Researcher: The target is the C-terminal sensor domain-containing protein of a DeoR-like transcriptional repressor from Lactobacillus: MIEYVKHFIATHFFSKFHARLAFIYPSTITTDGLYMADVEQTQIKRIMLVNSNIVLALIDHTKFNNNNDFVKLCDLDYLDYVITDRPISDDTILQALKKNRVNIIYKKLGGIL

The starting binder is an antibody Fv: VH: QVQLQESGPGLVKPSETLSLTCTVSGFSISDFDLHWVRQAPGKGLEWLGVIYENGKTDYNTPFTSRLTISVDTSKNQFSLKLSSVTAADTAVYYCARANVDAMNHWGQGTLVTVSS VL: EIVLTQSPDFQSVTPKEKVTITCRASQSVGLYLHWYQQKPDQSPKLLIKHANKLNSGIPSRFSGSGSGTDFTLTINSLEAEDAATYYCQQTLESPLTFGQGTKLEIK

The predicted pose of the binder on its target:
Amino acid sequence: MIEYVKHFIATHFFSKFHARLAFIYPSTITTDGLYMADVEQTQIKRIMLVNSNIVLALIDHTKFNNNNDFVKLCDLDYLDYVITDRPISDDTILQALKKNRVNIIYKKLGGIL
Amino acid sequence: QVQLQESGPGLVKPSETLSLTCTVSGFSISDFDLHWVRQAPGKGLEWLGVIYENGKTDYNTPFTSRLTISVDTSKNQFSLKLSSVTAADTAVYYCARANVDAMNHWGQGTLVTVSS
Amino acid sequence: EIVLTQSPDFQSVTPKEKVTITCRASQSVGLYLHWYQQKPDQSPKLLIKHANKLNSGIPSRFSGSGSGTDFTLTINSLEAEDAATYYCQQTLESPLTFGQGTKLEIK
């Protein structure tokens, strides 16, 4: 199936649903946005982002600013919260999240995320 | 850091082909949907078309026979060709990148005048 | 084709006042409605995406509301630099369309 046909179908069907919370498990977060490994699900998740009141990204400390061939999901300004396991040490990521008004939640207990 | 810049001839003769290039920096063009939008002097914005991240295109109805949008990933550029131009094609032409579907990064625009 | 009709076409406004601009779609666009600001000789600038989400770097005096066919852009406490032309845009279906624009001037 051609990718833009899947996008068209997903837009017309899923845009009529409303979700209060969207939880995203990105493969990486960079200063440019959220990235995912799964190309086919990215378009459906974009519709979920549009129709959610609150968007939360769950990501561990090892995955910030990774250089790889993931698919971009969205810019940082779609995020309301980042939930991570340790304080973010990369100042460029921290400043980018702050600029986009993203609230950062640290889960202090290791291994529970 | 995300930047888009239109370039090309500012004057095109009627019946010829208008050809523009958008050079981008700060991102890979293969990862985003890329749009062309134009604005005739004193008028509103008109969407011309898009090239999707998968290489497929979609054009506004009046332009389906005249418009080609293409990419050159090796140069990090995408381009617009509009054939058989008339004075009605005189406009400022913008390239833009969408965030999901909203165009949050625009080039500065380039005026193209169609005149003898 | 989805036609977007803005109101008013033109408005002259006093600084510090609240301004509202409306956009009506000829058929439902859900939340796939965006607002742009354009100053003379400048590129459009995204203000609000998906009806009500503030774009990065945009002052909080700008807000958007609505869904379906009726949408509003609000500027709380107008500033002098807000003098511009404002466009709504729908992205639910091709062809993507813009409203005709609303020009705001400062008294």
């Amino acid at each position: 199936m051609i990718e833009y046909v899947k996008h068209f179908i997903a837009t017309h069907f899923f845009s009529k649903f409303h979700a209060r919370l969207a939880f995203i498990y990105p493969s990486t977060i960079t200063t440019d946005g959220l990235y995912m490994a799964d190309v086919e699900q990215t378009q459906i998740k974009r519709i979920m982002l549009v129709n959610s009141n609150i968007v939360l990204a769950l990501i561990d400390h090892t995955k910030f600013n990774n250089n790889n061939d993931f698919v971009k999901l969205c810019d940082l300004d779609y995020l309301d919260y980042v939930i991570t396991d340790r304080p973010i040490s990369d100042d460029t990521i921290l400043q980018a999240l702050k600029k986009n008004r993203v609230n950062i939640i640290y889960k202090k207990l290791g291994g529970i995320l | 850091q995300v930047q888009l810049q239109e370039s090309g001839p500012g004057l095109v003769k009627p019946s010829e082909t208008l050809s523009l290039t958008c050079t981008v920096s700060g991102f890979s063009i293969s990862d985003f949907d890329l749009h062309w939008v134009r604005q005739a002097p004193g008028k509103g914005l008109e969407w011309l078309g898009v090239i999707y991240e998968n290489g497929k295109t979609d054009y506004n109805t009046p332009f389906t026979s005249r418009l080609t949008i293409s990419v050159d990933t090796s140069k990090n550029q995408f381009s617009l060709k509009l054939s058989s131009v008339t004075a009605a094609d005189t406009a400022v032409y913008y390239c833009a990148r969408a965030n999901v579907d909203a165009m949050n990064h625009w080039g500065q625009g380039t005026l193209v005048t169609v005149s003898s | 084709e989805i036609v977007l009709t803005q109101s008013p076409d033109f408005q002259s406004v006093t600084p510090k006042e609240k301004v509202t601009i409306t956009c009506r779609a000829s058929q439902s666009v859900g939340l796939y409605l965006h607002w742009y600001q354009q100053k003379p000789d400048q590129s459009p600038k995204l203000l609000i995406k998906h009806a009500n989400k503030l774009n990065s770097g945009i002052p909080s005096r700008f807000s958007g509301s609505g869904s379906g066919t009726d949408f509003t852009l609000t500027i709380n406490s107008l500033e002098a630099e807000d003098a511009a032309t404002y466009y709504c845009q729908q992205t639910l279906e091709s062809p993507l369309t813009f409203g005709q624009g609303t020009k705001l001037e400062i008294k």

What is the site like?

Modeller: It pairs a hydrophobic patch around Val50, Cys74 and Tyr78 with charged residues, including Arg46, Lys72, Asp75 and Asp77. Binder residues carry HC or LC, for heavy or light chain; the rest are the target's. Numbering is sequential along each chain. The structures, and whether an edit helps, harms or preserves binding, are computed rather than measured.

Researcher: Should I expect HC asparagine 54 to phenylalanine to leave binding intact, or change it?

Modeller: Expect a change for the better. The asparagine has no steady contact and the phenylalanine only grazes Gln43, while HC Arg97 loses its salt bridge to Asp75. The contacts don't explain the gain. This variant becomes the reference, the best design so far, on which the next step builds.

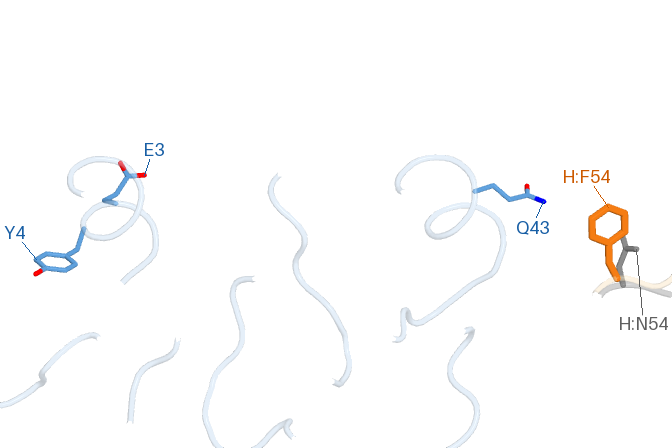
HC asparagine 54 (gray) to phenylalanine (orange), with target residues Glu3, Tyr4 and Gln43 in blue. The close-ups each come from a single predicted structure, whose polar contacts are dashed; the discussion ignores those that don't recur across predictions.

Researcher: Say what LC lysine 53 to arginine does to the interaction.

Modeller: It tightens the predicted interaction. The lysine rests against Tyr78. Arginine does too, adding a hydrogen bond to that residue's backbone and a salt bridge to Asp80, probably because its broad guanidinium group can reach both. The edit is kept.

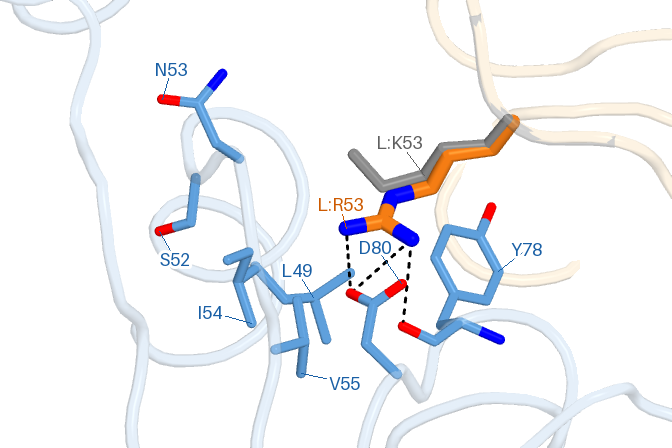
LC lysine 53 to arginine beside Tyr78 and Asp80, with the old binder overlaid on the new pose.

Researcher: Characterise the effect of HC asparagine 99 to tyrosine.

Modeller: Very unfavourable: predicted binding suffers greatly. The asparagine sits against Asp75 and hydrogen-bonds to its backbone. With tyrosine, the binder cannot be placed reliably, perhaps because the ring is too bulky.

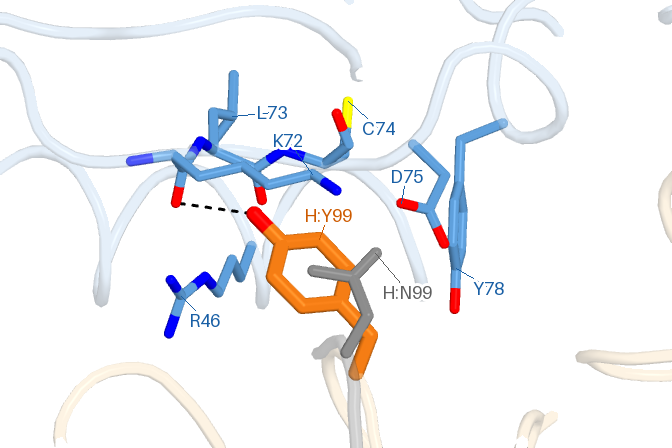
HC asparagine 99 to tyrosine, with Arg46, Asp75 and Tyr78.

Researcher: Tell me whether LC lysine 49 to tyrosine affects binding.

Modeller: It seems to: computed binding weakens sharply. This framework lysine forms a salt bridge with Asp77 and leans on Tyr78. The variant has no dependable pose, and the lost charge is a plausible cause.

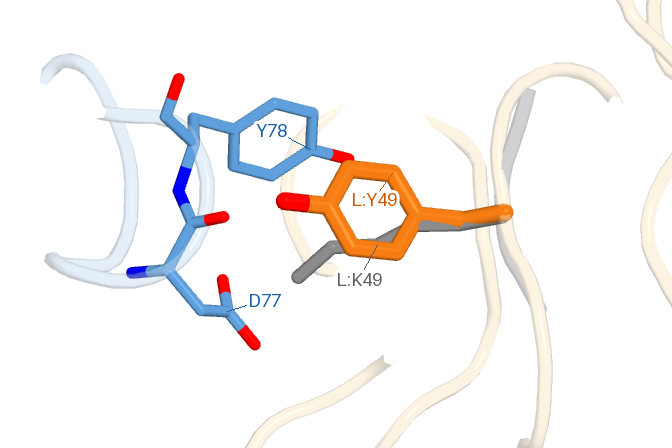
LC lysine 49 to tyrosine, overlaid on the earlier pose beside Asp77 and Tyr78.

Researcher: How does HC asparagine 99 to aspartate compare with the reference in affinity?

Modeller: It is predicted to fall short. Aspartate still touches Asp75 but loses the backbone hydrogen bond and brings like charges together. That likely outweighs new hydrogen bonds from LC Arg53 to the Leu49 and Ser52 backbones.

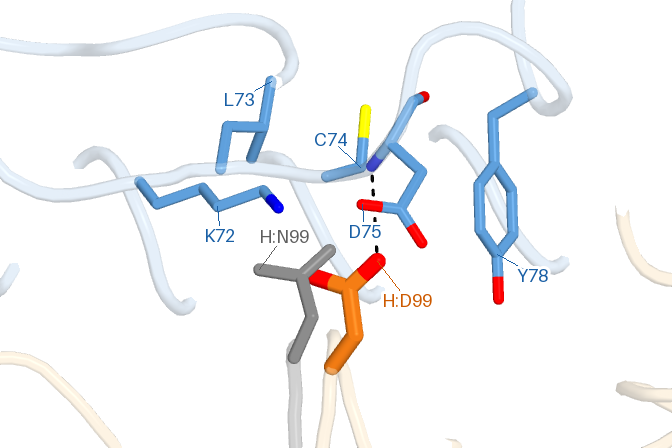
HC asparagine 99 to aspartate, with Lys72, Asp75 and Tyr78.

Researcher: Explain what HC asparagine 99 to glycine does.

Modeller: It severely impairs modelled binding, leaving the pose uncertain. Glycine removes the side chain lying against Asp75 and may make CDR-H3 too flexible.

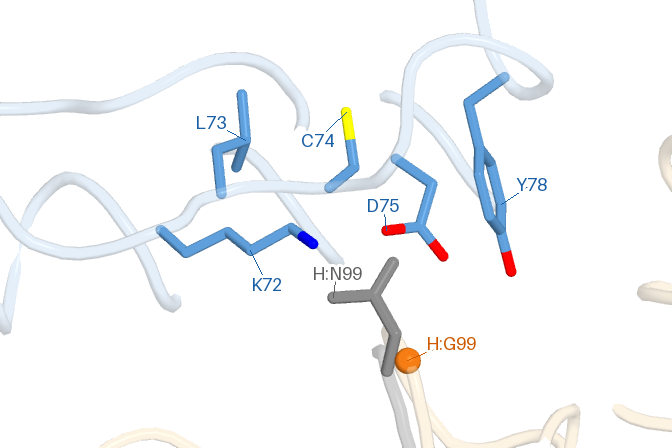
HC asparagine 99 to glycine, with Cys74, Asp75 and Tyr78.

Researcher: Should I expect HC asparagine 99 to isoleucine to change binding?

Modeller: Expect it to stay about the same. Isoleucine trades the Asp75 contacts for packing against Arg46 and Lys72. HC Val100 gains contact with Cys74, and LC Arg53 bonds to the Leu49 and Ser52 backbones. Position 99 apparently suits a medium-sized, uncharged side chain. The reference keeps asparagine.

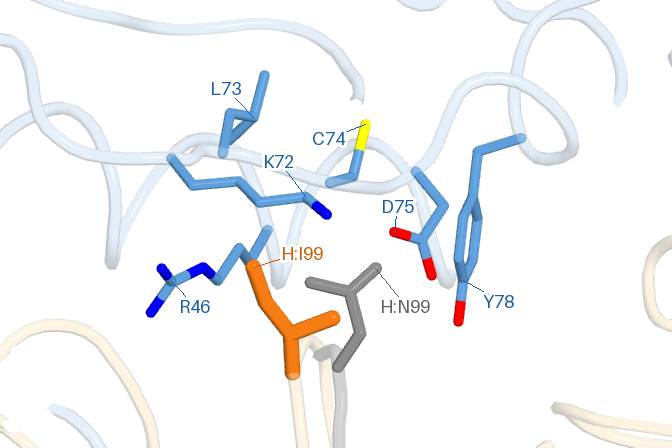
HC asparagine 99 to isoleucine, with Arg46, Lys72 and Asp75.

Researcher: Say what HC phenylalanine 32 to tyrosine does to the interaction.

Modeller: It tightens the modelled interaction. In CDR-H1, phenylalanine simply lies against Lys72, whereas tyrosine hydrogen-bonds to Lys72 and Asp75, suggesting that a hydroxyl suits this charged surface. The pose shifts: HC Asp31 bonds to Tyr35 and touches Lys72, HC Phe54 meets Val39, and HC Arg97 escapes the like charge of Lys72. Hydrogen bonds from HC Asn104 to Asp75 and LC Arg53 to Tyr78 are lost. This step gives the new reference.

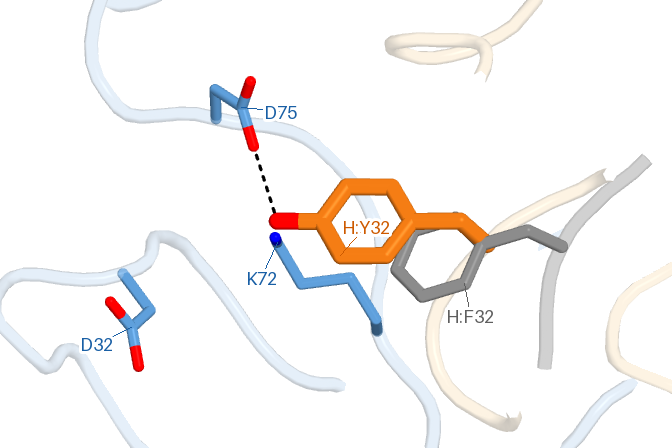
HC phenylalanine 32 to tyrosine, with target residues Asp32, Lys72 and Asp75.

Researcher: Characterise the effect of LC histidine 50 to tyrosine.

Modeller: Strongly unfavourable for predicted binding. Either ring at this CDR-L2 position contacts Val50 and Tyr78, but only histidine hydrogen-bonds to Tyr78, which may require its compact shape. HC Val100 also loses Cys74, and LC Leu92 its backbone bond to Lys6.

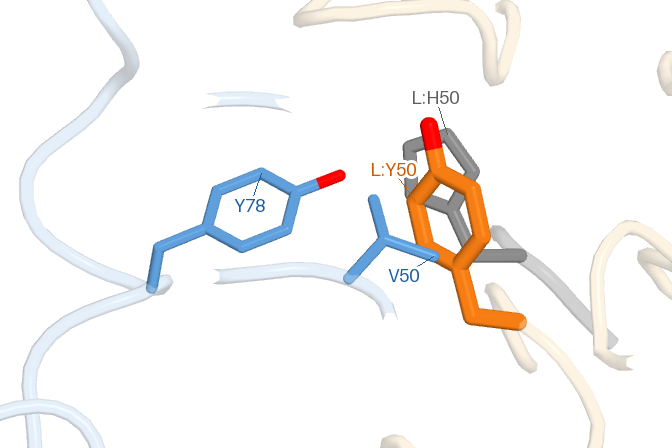
LC histidine 50 to tyrosine, with Val50 and Tyr78.

Researcher: Tell me whether LC histidine 50 to tryptophan affects binding.

Modeller: It seems to: predicted binding is far weaker. No trustworthy pose emerges, but the larger ring probably cannot fit where histidine meets Val50 and Tyr78.

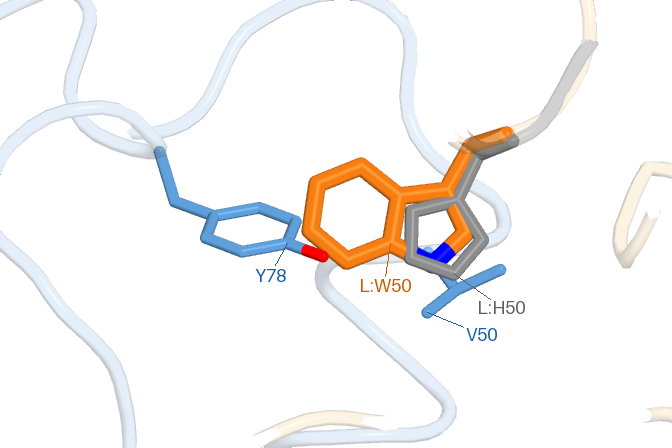
LC histidine 50 to tryptophan, overlaid on the earlier pose beside Val50 and Tyr78.

Researcher: How does HC phenylalanine 54 to arginine compare with the reference?

Modeller: It falls short in computed affinity. Both side chains reach Val39 from CDR-H2, though a ring may suit that nonpolar partner better. HC Asn99 gains a backbone bond to Tyr78, but LC Tyr32, LC Thr91 and LC Leu92 lose contacts with Lys6.

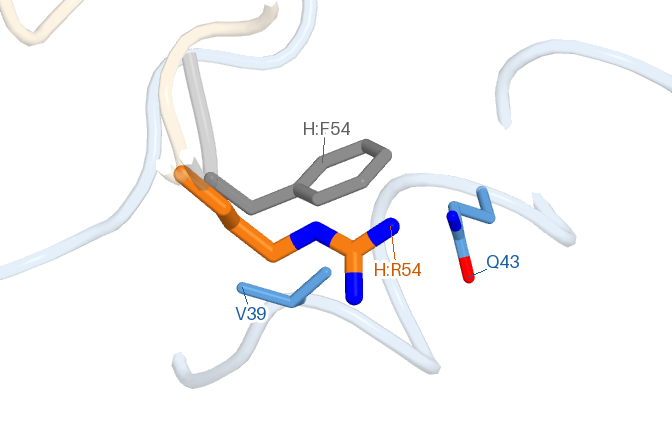
HC phenylalanine 54 to arginine, with Val39 and Gln43.

Researcher: Explain what HC glutamate 53 to glycine does.

Modeller: It leaves predicted binding essentially unchanged. Glutamate's salt bridge to Arg46 disappears, along with its packing and hydrogen bond at Lys72, and LC Leu92 lets go of Lys6 and Ala10. HC Asn99 gains a backbone bond to Tyr78, which hardly explains such tolerance. The reference keeps glutamate.

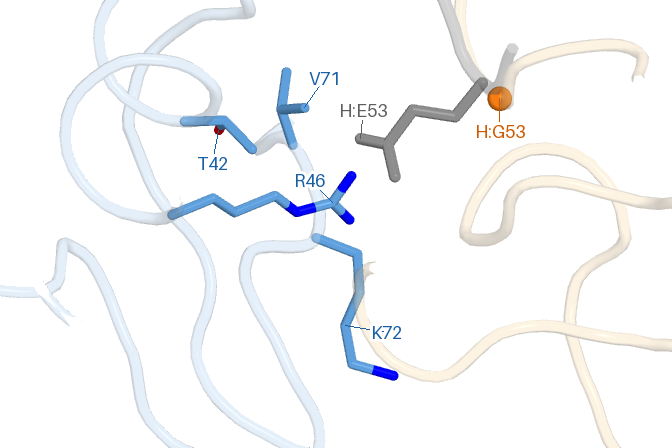
HC glutamate 53 to glycine, with Arg46 and Lys72.

Researcher: Should I expect LC tyrosine 32 to phenylalanine to change binding?

Modeller: Expect a change for the worse. This CDR-L1 tyrosine touches Lys6, Ala10 and Val50 and hydrogen-bonds to Asn51. Phenylalanine retains only Val50, so the hydroxyl probably holds the ring in place.

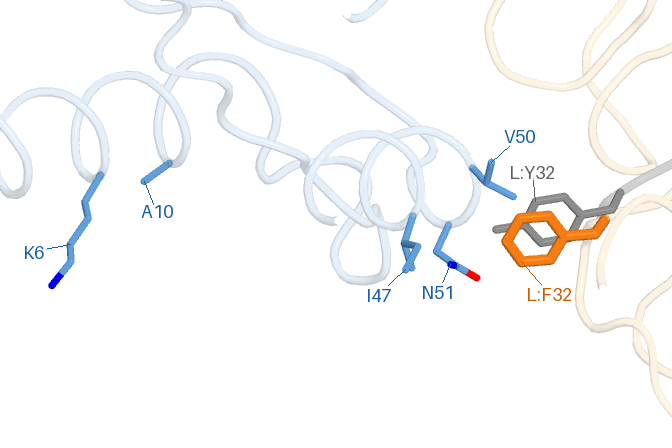
LC tyrosine 32 to phenylalanine, with Lys6, Ala10, Val50 and Asn51.

Researcher: Say what HC asparagine 104 to serine does to the interaction.

Modeller: Nothing notable; the predicted interaction holds. By this step the CDR-H3 asparagine only brushes Asp75, so serine's lack of steady contact presumably costs little. The edit is not kept.

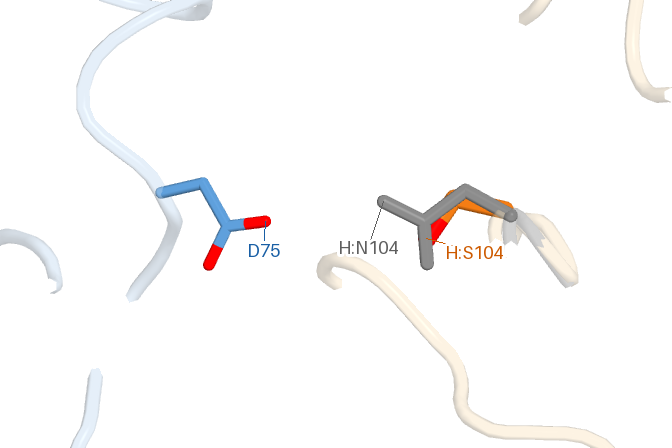
HC asparagine 104 to serine, with Asp75.

Researcher: Characterise the effect of LC arginine 53 to tyrosine.

Modeller: Unfavourable: modelled binding suffers badly, and the binder's placement becomes unclear. The arginine now only skims Ser52, Asn53, Val55, Tyr78 and Asp80, which doesn't explain so large a loss, although its charge near Asp80 may matter.

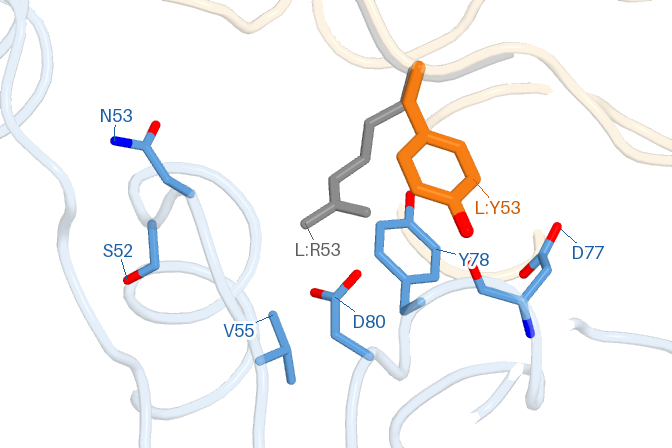
LC arginine 53 to tyrosine, overlaid on the earlier pose beside Ser52, Tyr78 and Asp80.

Researcher: Tell me whether HC valine 100 to isoleucine affects binding.

Modeller: It seems to: computed binding weakens. Both residues nestle against Arg46, Cys74 and Tyr78, but the extra carbon may nudge neighbouring loops. HC Asp31 loses Tyr35 and Lys72, and HC Tyr32 its bond to Asp75, although HC Asn99 and HC Asn104 gain hydrogen bonds.

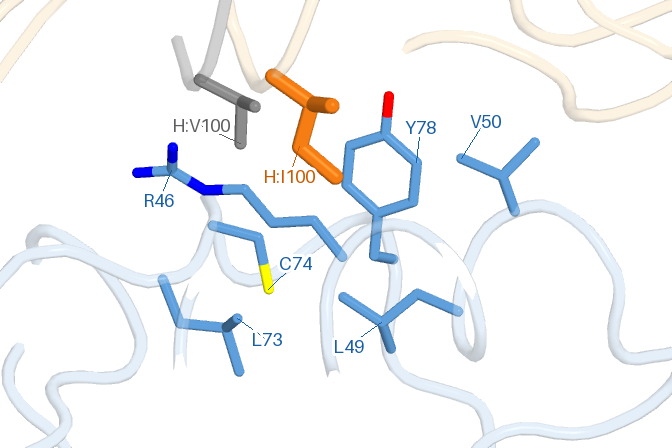
HC valine 100 to isoleucine, with Arg46, Cys74 and Tyr78.

Researcher: How does LC tyrosine 32 to leucine compare with the reference?

Modeller: It falls far short in predicted affinity. Leucine keeps Val50 but loses Lys6, Ala10 and Asn51. Hydrogen bonds from LC His50 to Tyr78 and from the CDR-L3 backbone to Lys6 also go. Since phenylalanine costs less, the ring itself probably supports these neighbours.

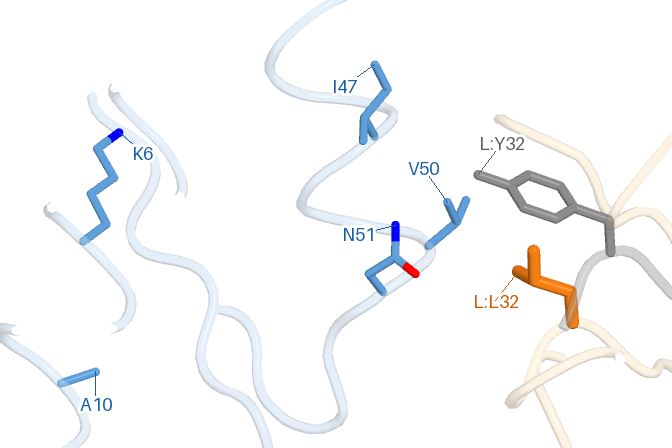
LC tyrosine 32 to leucine, with Lys6, Ala10, Val50 and Asn51.

Researcher: Explain what LC glycine 30 to isoleucine does.

Modeller: It impairs predicted binding. Glycine lightly touches Ala10 and Phe14, while isoleucine just reaches Asn51. LC Leu92 loses its hold on Lys6 and Ala10, suggesting that added bulk in CDR-L1 disturbs the fit against that helix.

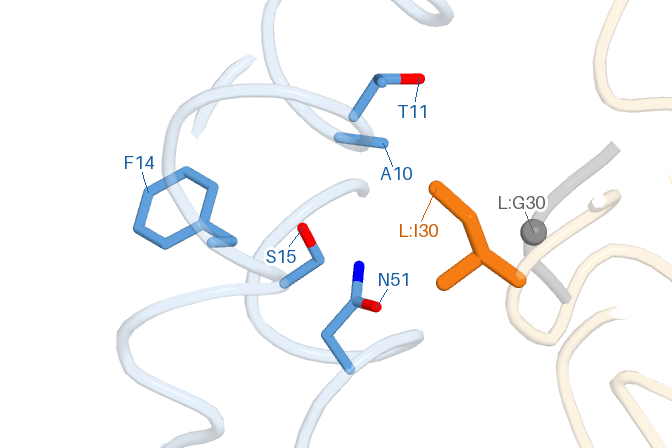
LC glycine 30 to isoleucine, with Ala10, Phe14 and Asn51.

Researcher: Which design ranks best overall?

Modeller: The one combining HC asparagine 54 to phenylalanine, LC lysine 53 to arginine and HC phenylalanine 32 to tyrosine. Its interface is confidently modelled, and it is predicted to bind far better than the start. Its sequence is: VH: QVQLQESGPGLVKPSETLSLTCTVSGFSISDYDLHWVRQAPGKGLEWLGVIYEFGKTDYNTPFTSRLTISVDTSKNQFSLKLSSVTAADTAVYYCARANVDAMNHWGQGTLVTVSS VL: EIVLTQSPDFQSVTPKEKVTITCRASQSVGLYLHWYQQKPDQSPKLLIKHANRLNSGIPSRFSGSGSGTDFTLTINSLEAEDAATYYCQQTLESPLTFGQGTKLEIK

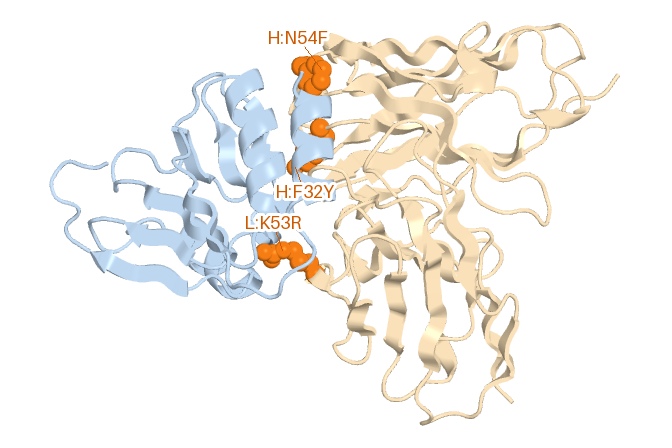
The whole final complex, with the target pale blue, the binder pale orange and side chains that differ from the start as orange spheres.

Researcher: What does this target want from a binder?

Modeller: Around Val50, Cys74 and Tyr78, the predictions favour a close fit from compact side chains: valine at HC 100, histidine at LC 50, and a medium-sized, uncharged residue at HC 99. They favour positive charge near Asp77 and Asp80, from LC Lys49 and LC Arg53. Tyrosine is preferred at HC 32, bonding to Lys72 and Asp75, and at LC 32, bonding to Asn51 while touching Lys6, Ala10 and Val50. Phenylalanine is preferred at HC 54, beside Val39.

HC 53 and HC 104 tolerate the smaller residues tried. The predictions argue against extra bulk at LC 30, LC 50 or HC 100, against glycine, tyrosine or aspartate at HC 99, and against trading the positive charges at LC 49 and LC 53 for tyrosine.